Researcher: Which surface does the nanobody cover on this Paenibacillus thiol reductase thioredoxin?

Target: MKKLSSASEFEREIQGDQTAVVKFYADWCPDCKRLDQHFGQIISEYPTFNFYDVNVEELVDVAEGQDVRGIPSLLVFRNGQKVAHLHSANLKTPQQARDFLNTL

Starting nanobody: QVQLQESGGGLVQAGGSLRLSCVASGRDFASRALVWFRQAPGKERKFVAAIFGSSTYYAESVKGRFTISRDNAKNTVHLQMNSLKPEDTAVYYCHSASSDDFWLYWGKGTQVTVSS

The predicted pose of the binder on its target:
Amino acid sequence: MKKLSSASEFEREIQGDQTAVVKFYADWCPDCKRLDQHFGQIISEYPTFNFYDVNVEELVDVAEGQDVRGIPSLLVFRNGQKVAHLHSANLKTPQQARDFLNTL
Amino acid sequence: QVQLQESGGGLVQAGGSLRLSCVASGRDFASRALVWFRQAPGKERKFVAAIFGSSTYYAESVKGRFTISRDNAKNTVHLQMNSLKPEDTAVYYCHSASSDDFWLYWGKGTQVTVSS
């Protein structure tokens, strides 16, 4: 999983035709820490997806521009377009992440 | 609903110190992340420091110079800023967040100006 450290990098990485899954987080977030304990296994289950994360406090304008209102959130992009958005209220367990990714 | 009010900004010479305060209204102060951001003219907001529970987090540019703390009895978060540099000049915003309402609650900001 690659951390995106600039808005330019975010814009480049979402332009591909492969599914880009971007996890939005903050370092203090307890739900994010709990999800992270399981996310390595989740990544291995979807080898055709490219996984990235974004620290919302480092990339404030990216997070606001994508309507990220809670953390963690999973946002999915193809060809520069957001095709799915899992809000933090529905991302409290690893199984919720899997259920969401299975719809893609 | 949370309301936030910053104070303690001002003009200071390089090498000096300021202490910012932010008073929060509303419930659940102790359970929220309290975060300082700053914004220089023409720049995007930048993370400065956060406190959640007993844990503190700092941007690399301020580590060792700034200290965040909170007083739960007074619903107040502080930012002690030492060894100030001209590049610390910005409007400093207090921000209160939880996992599900990350962007909702911001103060109006307090100006910090560091002269050489």
């Amino acid at each position: 999983m690659k951390k995106l450290s600039s808005a330019s990098e975010f814009e480049r990485e979402i332009q591909g035709d492969q599914t880009a899954v971007v996890k939005f987080y903050a370092d203090w977030c307890p739900d994010c820490k709990r999800l992270d304990q399981h996310f390595g296994q989740i990544i291995s289950e979807y080898p055709t997806f490219n996984f990235y994360d974004v620290n919302v406090e480092e990339l404030v304008d990216v997070a606001e521009g994508q309507d990220v209102r809670g953390i963690p959130s999973l946002l999915v992009f193809r060809n520069g377009q957001k095709v799915a958005h899992l809000h933090s209220a529905n991302l409290k367990t690893p199984q919720q992440a899997r259920d969401f990714l299975n719809t893609l | 609903q949370v309301q936030l009010q910053e104070s303690g900004g001002g003009l200071v010479q390089a090498g000096g110190s300021l202490r910012l305060s932010c008073v929060a209204s509303g419930r659940d102060f102790a359970s929220r992340a309290l975060v300082w951001f700053r914004q220089a003219p023409g720049k995007e907001r930048k993370f400065v420091a956060a406190i959640f529970g007993s844990s503190t987090y700092y941007a690399e540019s301020v580590k060792g110079r700034f200290t965040i703390s909170r007083d739960n009895a007074k619903n107040t978060v502080h930012l002690q800023m030492n060894s100030l540099k001209p590049e610390d000049t910005a409007v400093y915003y207090c921000h209160s967040a939880s996992s599900d309402d990350f962007w909702l609650y911001w103060g109006k900001g307090t100006q910090v100006t560091v002269s050489s």

Modeller: It covers the target's exposed W28 and neighbouring P30, a patch around V56, E57, V60 and E64, and the loop from V68 to I71. Nanobody numbering is sequential. All structures, and all verdicts on binding, are computed rather than measured. Each round makes substitutions in the reference, the best binder so far.

Researcher: With Y57L in CDR2 and D100I and F102L in CDR3, does the binder attach better?

Modeller: No, it is predicted to attach less well. Binder L57 and L102 still meet the target's W28, but I100 gives up a hydrogen bond to target S88 and a salt bridge to K92. No single substitution can be blamed.

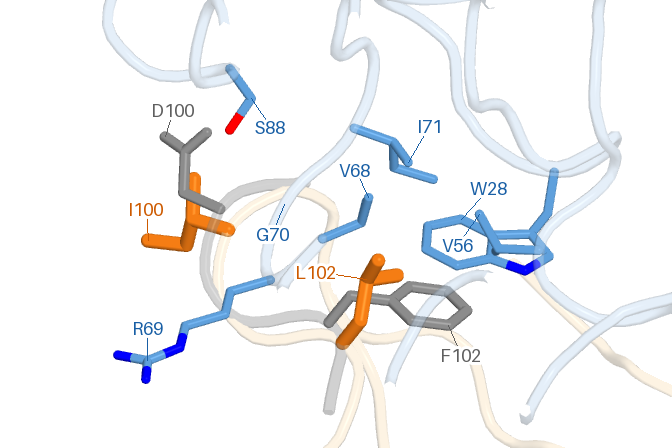
F102L and D100I near target W28, V56, V68 to I71 and S88, with old side chains gray, new ones orange and target residues blue. Here and below, any dashes link polar atoms that lie close in one sampled model; the description keeps to bonds found in a majority of the models.

Researcher: Should I prioritize A33F in CDR1?

Modeller: No, predicted binding falls sharply. The binder's alanine lies against target W28, and with phenylalanine no reliable pose emerges. There is probably no room for a ring.

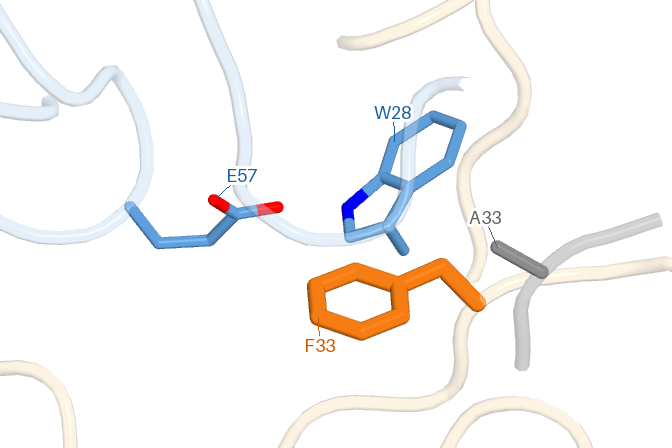
A33F with target W28 and E57.

Researcher: Would you keep or drop Y57F with F102R?

Modeller: Drop it; modelled binding suffers. Binder F57 retains the tyrosine's contacts. R102 keeps the backbone hydrogen bond to target R69 but loses packing against W28, E57 and I71. A charge may suit this largely nonpolar spot poorly, though it is not tested alone.

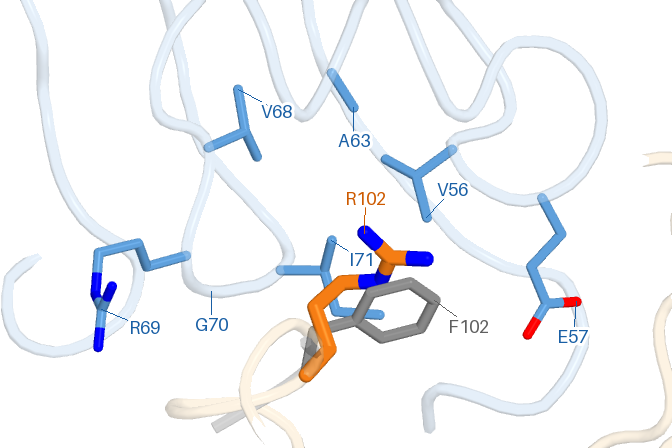
F102R with target V56, E57 and V68 to I71.

Researcher: Would switching to A33L plus F52I in CDR2 improve our hit?

Modeller: No, it is a large predicted setback, with no dependable pose. Both original side chains touch target W28, and F52 also covers P30. Crowding at binder position 33 would fit the A33F result, but losing the ring may matter too.

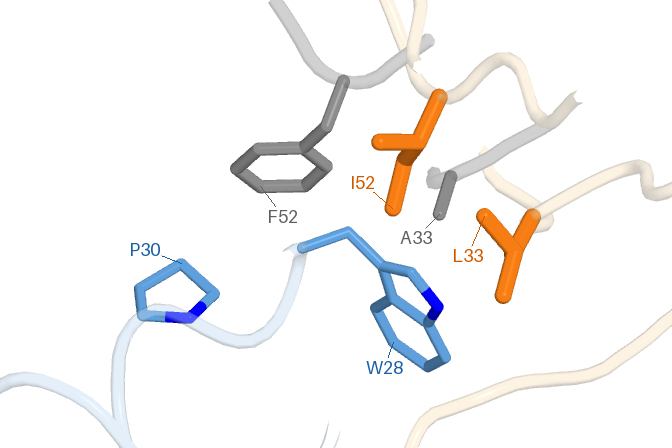
A33L and F52I with target W28 and P30.

Researcher: Is the variant with F52Y, F102I and, also in CDR3, L104A predicted to bind more strongly?

Modeller: Yes, it appears to, and all three enter the reference. Binder Y52 still covers target W28 and P30. I102 leaves W28 and E57 but adds V68, R69 and G70, so a branched aliphatic chain may fit that loop well. Position 104 has no stable contact either way, and binder Y57 gains a hydrogen bond to target K33. The credit cannot be divided.

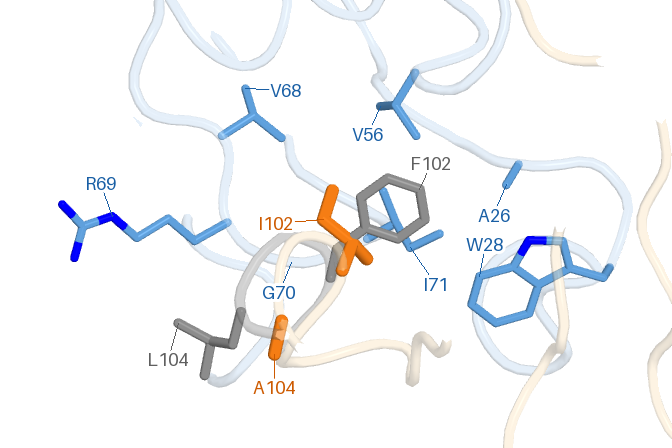
F102I and L104A with target W28, V56 and V68 to I71.

Researcher: Does it attach better with V35F in CDR1 and S98D and D101F in CDR3?

Modeller: No, it is expected to attach far less well, and no trustworthy pose forms. The original residues only graze target W28, E57 or R69. Two new rings might crowd the interface, but the cause is unresolved.

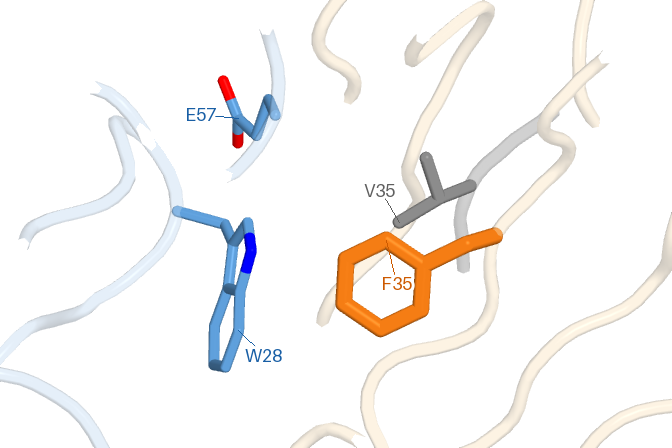
V35F with target W28 and E57.

Researcher: Does W103L in CDR3 deserve priority?

Modeller: Yes, predicted binding rises, and it joins the reference. Tryptophan lies across target V56, V60, A63 and E64 and hydrogen-bonds to the V68 backbone. Leucine instead meets E64, V68 and R69. Binder R45 now reaches target V60 and binder D101 forms a backbone hydrogen bond with R69, although the hydrogen bonds to target K33 and S88 disappear. The smaller side chain perhaps lets its neighbours settle better.

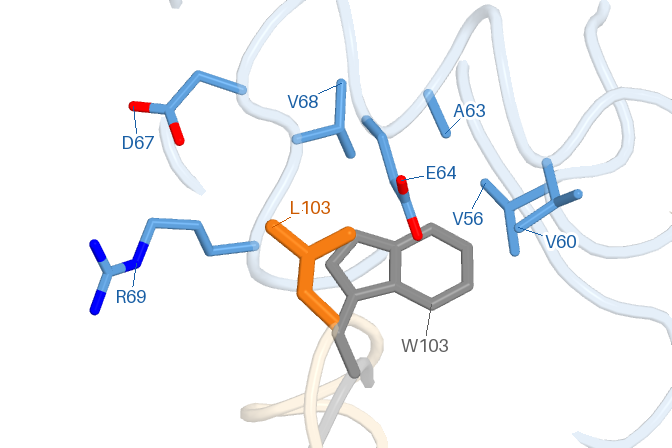
W103L with target V56, V60, E64, V68 and R69.

Researcher: Keep or drop Y57I, D100S and I102M together?

Modeller: Drop them; computed binding suffers badly. Binder I57 loses target D27, and M102 loses V68 and the backbone hydrogen bond to R69. Position 100 makes only glancing contact either way. Binder L103 also leaves V68 and R69, suggesting a looser grip on that loop.

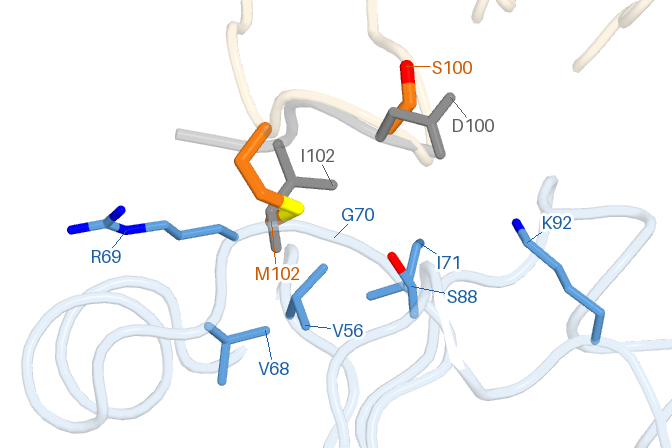
I102M and D100S with target V56, V68 to I71, S88 and K92.

Researcher: Would Y57V with A97S and L103I in CDR3 improve on the reference?

Modeller: No, the prediction is a major setback. Binder V57 keeps target D27 and W28, and residue 97 still just brushes W28. I103 retains only R69, while binder R45 loses target V60 and its salt bridge to D61. Branching nearer the backbone may fit poorly at 103, but the substitutions are not separated.

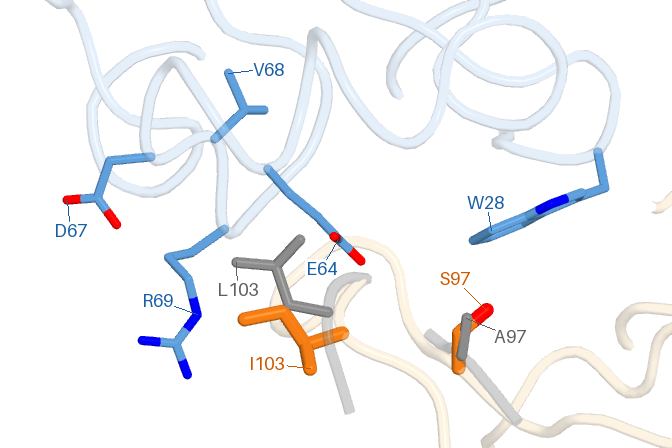
L103I and A97S with target W28, E64, V68 and R69.

Researcher: Is S31T in CDR1 predicted to bind more strongly?

Modeller: No, it appears comparable, so the reference stands. Neither side chain touches the target consistently, which probably makes the extra methyl group immaterial.

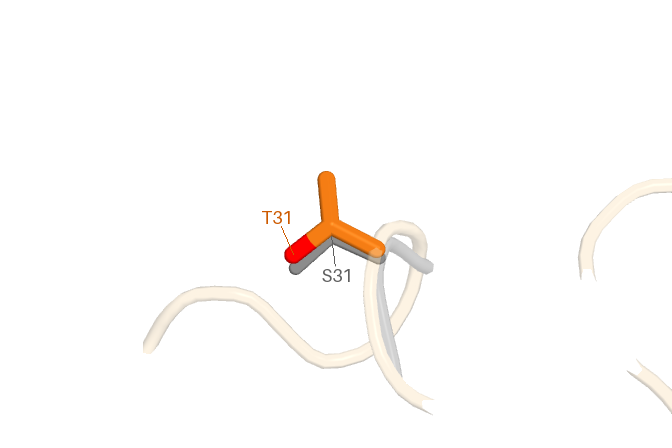
S31T, with no target residue close enough to draw.

Researcher: Do A33T, V35T and Y52M make it attach better?

Modeller: No, modelled attachment weakens. Binder T33 still meets target W28, T35 trades packing for a hydrogen bond with target E57, and M52 still reaches W28 and P30. The contacts do not explain the decline, though methionine lacks a flat face to lay against those rings.

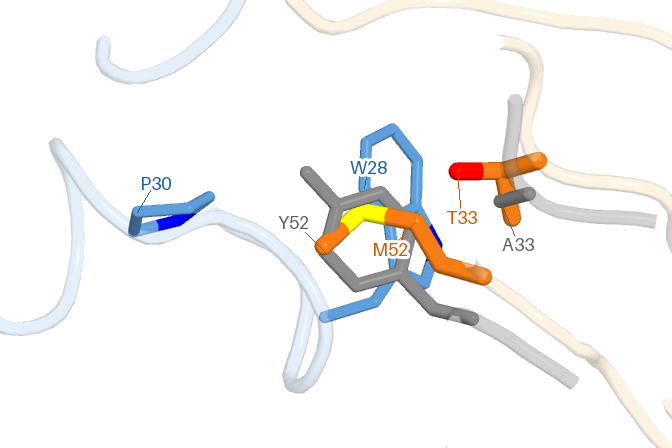
Y52M and A33T with target W28 and P30.

Researcher: Should I prioritize A30S in CDR1 with T56P in CDR2?

Modeller: Yes, expected binding rises, and both are carried forward. Neither binder position has a lasting target contact before or after, so contacts offer no explanation. Proline might stiffen CDR2, but that is conjecture.

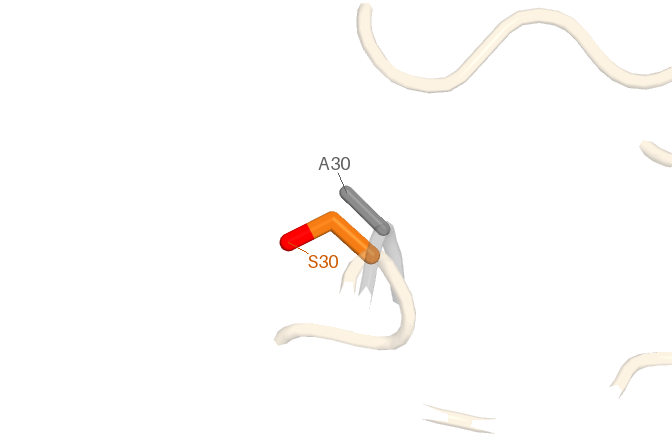
A30S, with no target residue near enough to show.

Researcher: Would you keep or drop Y52D?

Modeller: Drop it; predicted binding suffers greatly. The binder's tyrosine covers target W28 and P30, whereas aspartate reaches only W28. A short, charged side chain is probably a poor cover for these nonpolar rings.

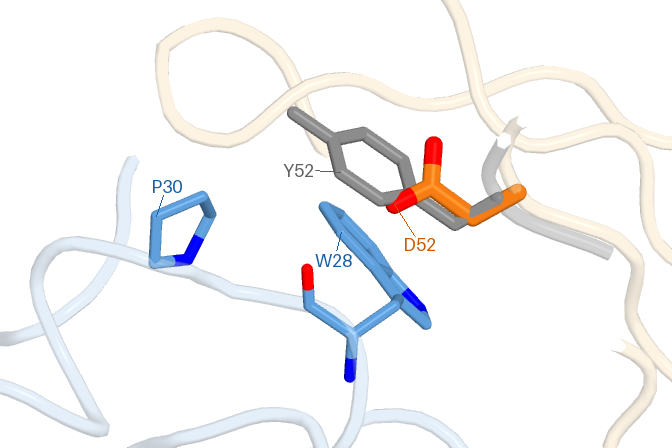
Y52D with target W28 and P30.

Researcher: Would the V35Y variant improve our hit?

Modeller: No, it is a large setback in the predictions. Valine only skims target E57, while tyrosine presses against it and hydrogen-bonds to both E57 and W28. However, binder A97 loses W28 as S99 picks it up. The bulk seems to disturb the fit despite the added bonds.

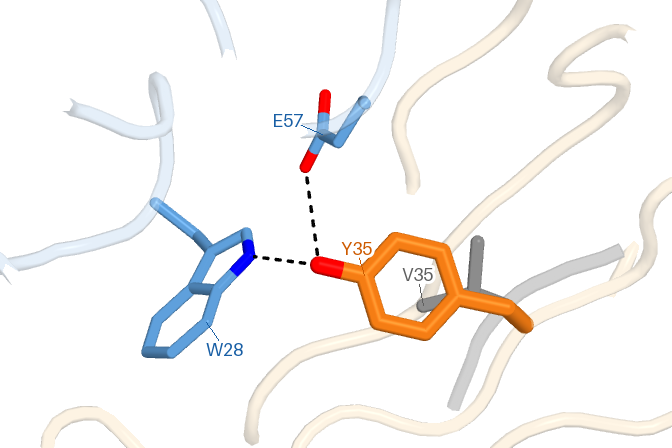
V35Y with target W28 and E57.

Researcher: Is A97K predicted to bind more strongly?

Modeller: No, it appears to bind much more weakly. Like alanine, the binder's lysine touches target W28, and it adds a salt bridge to E57. Squeezing in a long, charged chain likely costs more than that pairing returns.

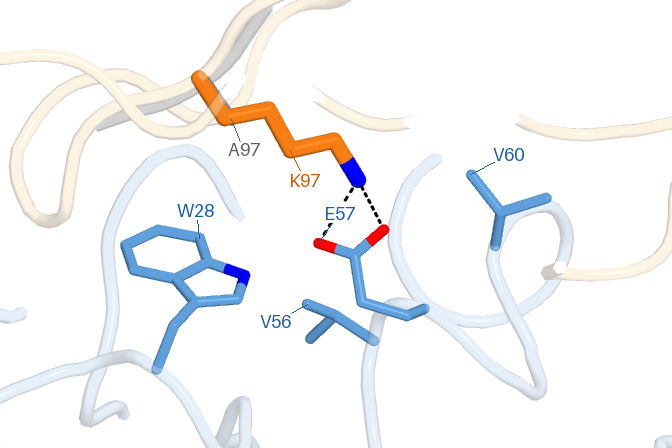
A97K with target W28, V56, E57 and V60.

Researcher: Does it attach better with D100S alone?

Modeller: No, the prediction is about as before, and the aspartate stays. Serine gives up the salt bridge to target K92 and merely brushes R69 and G70, so that bridge seems to contribute little. This hints that Y57I or I102M caused the decline when they accompanied D100S.

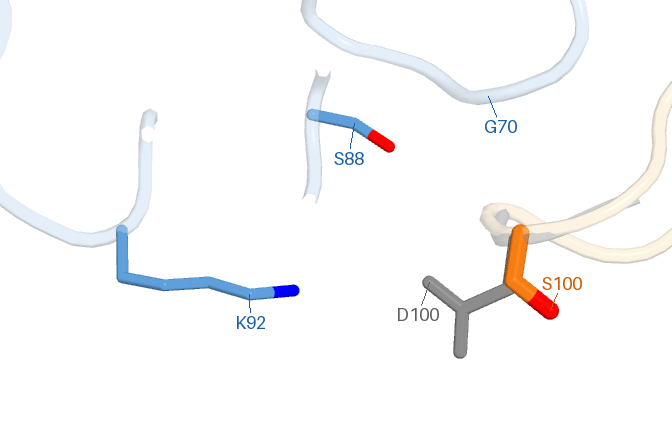
D100S with target G70, S88 and K92.

Researcher: Should I give I102G priority?

Modeller: No, computed binding falls steeply. The binder's isoleucine nestles against target V56, V68, R69 and I71, with a backbone hydrogen bond to R69. Glycine holds none of these, and the binder adopts a different pose, suggesting that this side chain anchors CDR3.

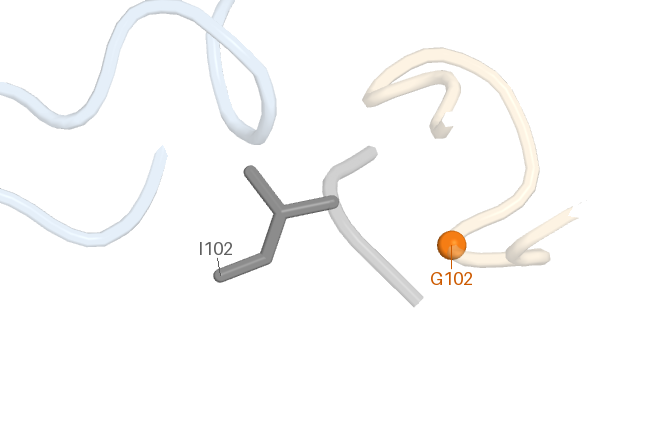
I102G, with the old binder laid onto the new pose and no target residue close enough to draw.

Researcher: Which design is best overall?

Modeller: The one carrying A30S, F52Y, T56P, F102I, W103L and L104A. It is predicted to bind far better than the start, with a confidently modelled interface.

Final nanobody: QVQLQESGGGLVQAGGSLRLSCVASGRDFSSRALVWFRQAPGKERKFVAAIYGSSPYYAESVKGRFTISRDNAKNTVHLQMNSLKPEDTAVYYCHSASSDDILAYWGKGTQVTVSS

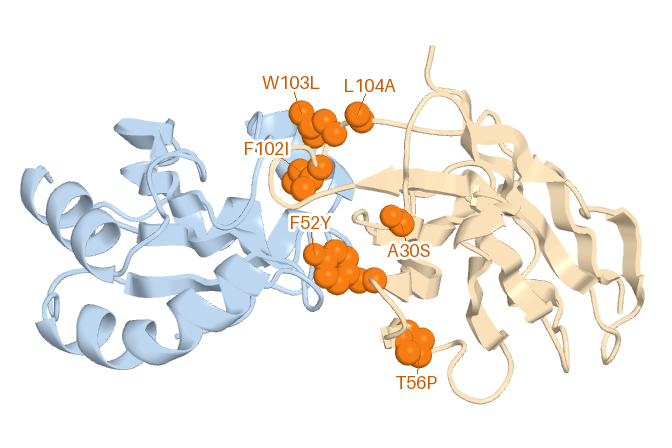
The final complex, with the target pale blue, the binder pale orange and side chains that differ from the start as orange spheres.

Researcher: What does this target want from a binder?

Modeller: The predictions favor surrounding target W28 with small side chains at binder positions 33 and 97 and an aromatic ring at 52, with valine nearby at 35. Binder Y57 stays, though it is never replaced alone.

Along the target's V68 to I71 loop, they favor a hydrophobic anchor such as isoleucine at binder 102 and leucine over tryptophan at 103, with backbone hydrogen bonds from binder 99, 101 and 102. Framework F37, F47 and W106 cover target E57 and V60 between them, and binder R45 pairs with target D61 and E64, but these positions are untested. Binder 31 and 100 tolerate modest changes.

The predictions argue against bulk at binder 33, 35 or 97, aspartate at 52 and glycine at 102. An extra hydrogen bond or salt bridge does not appear to repay a disturbed fit around target W28.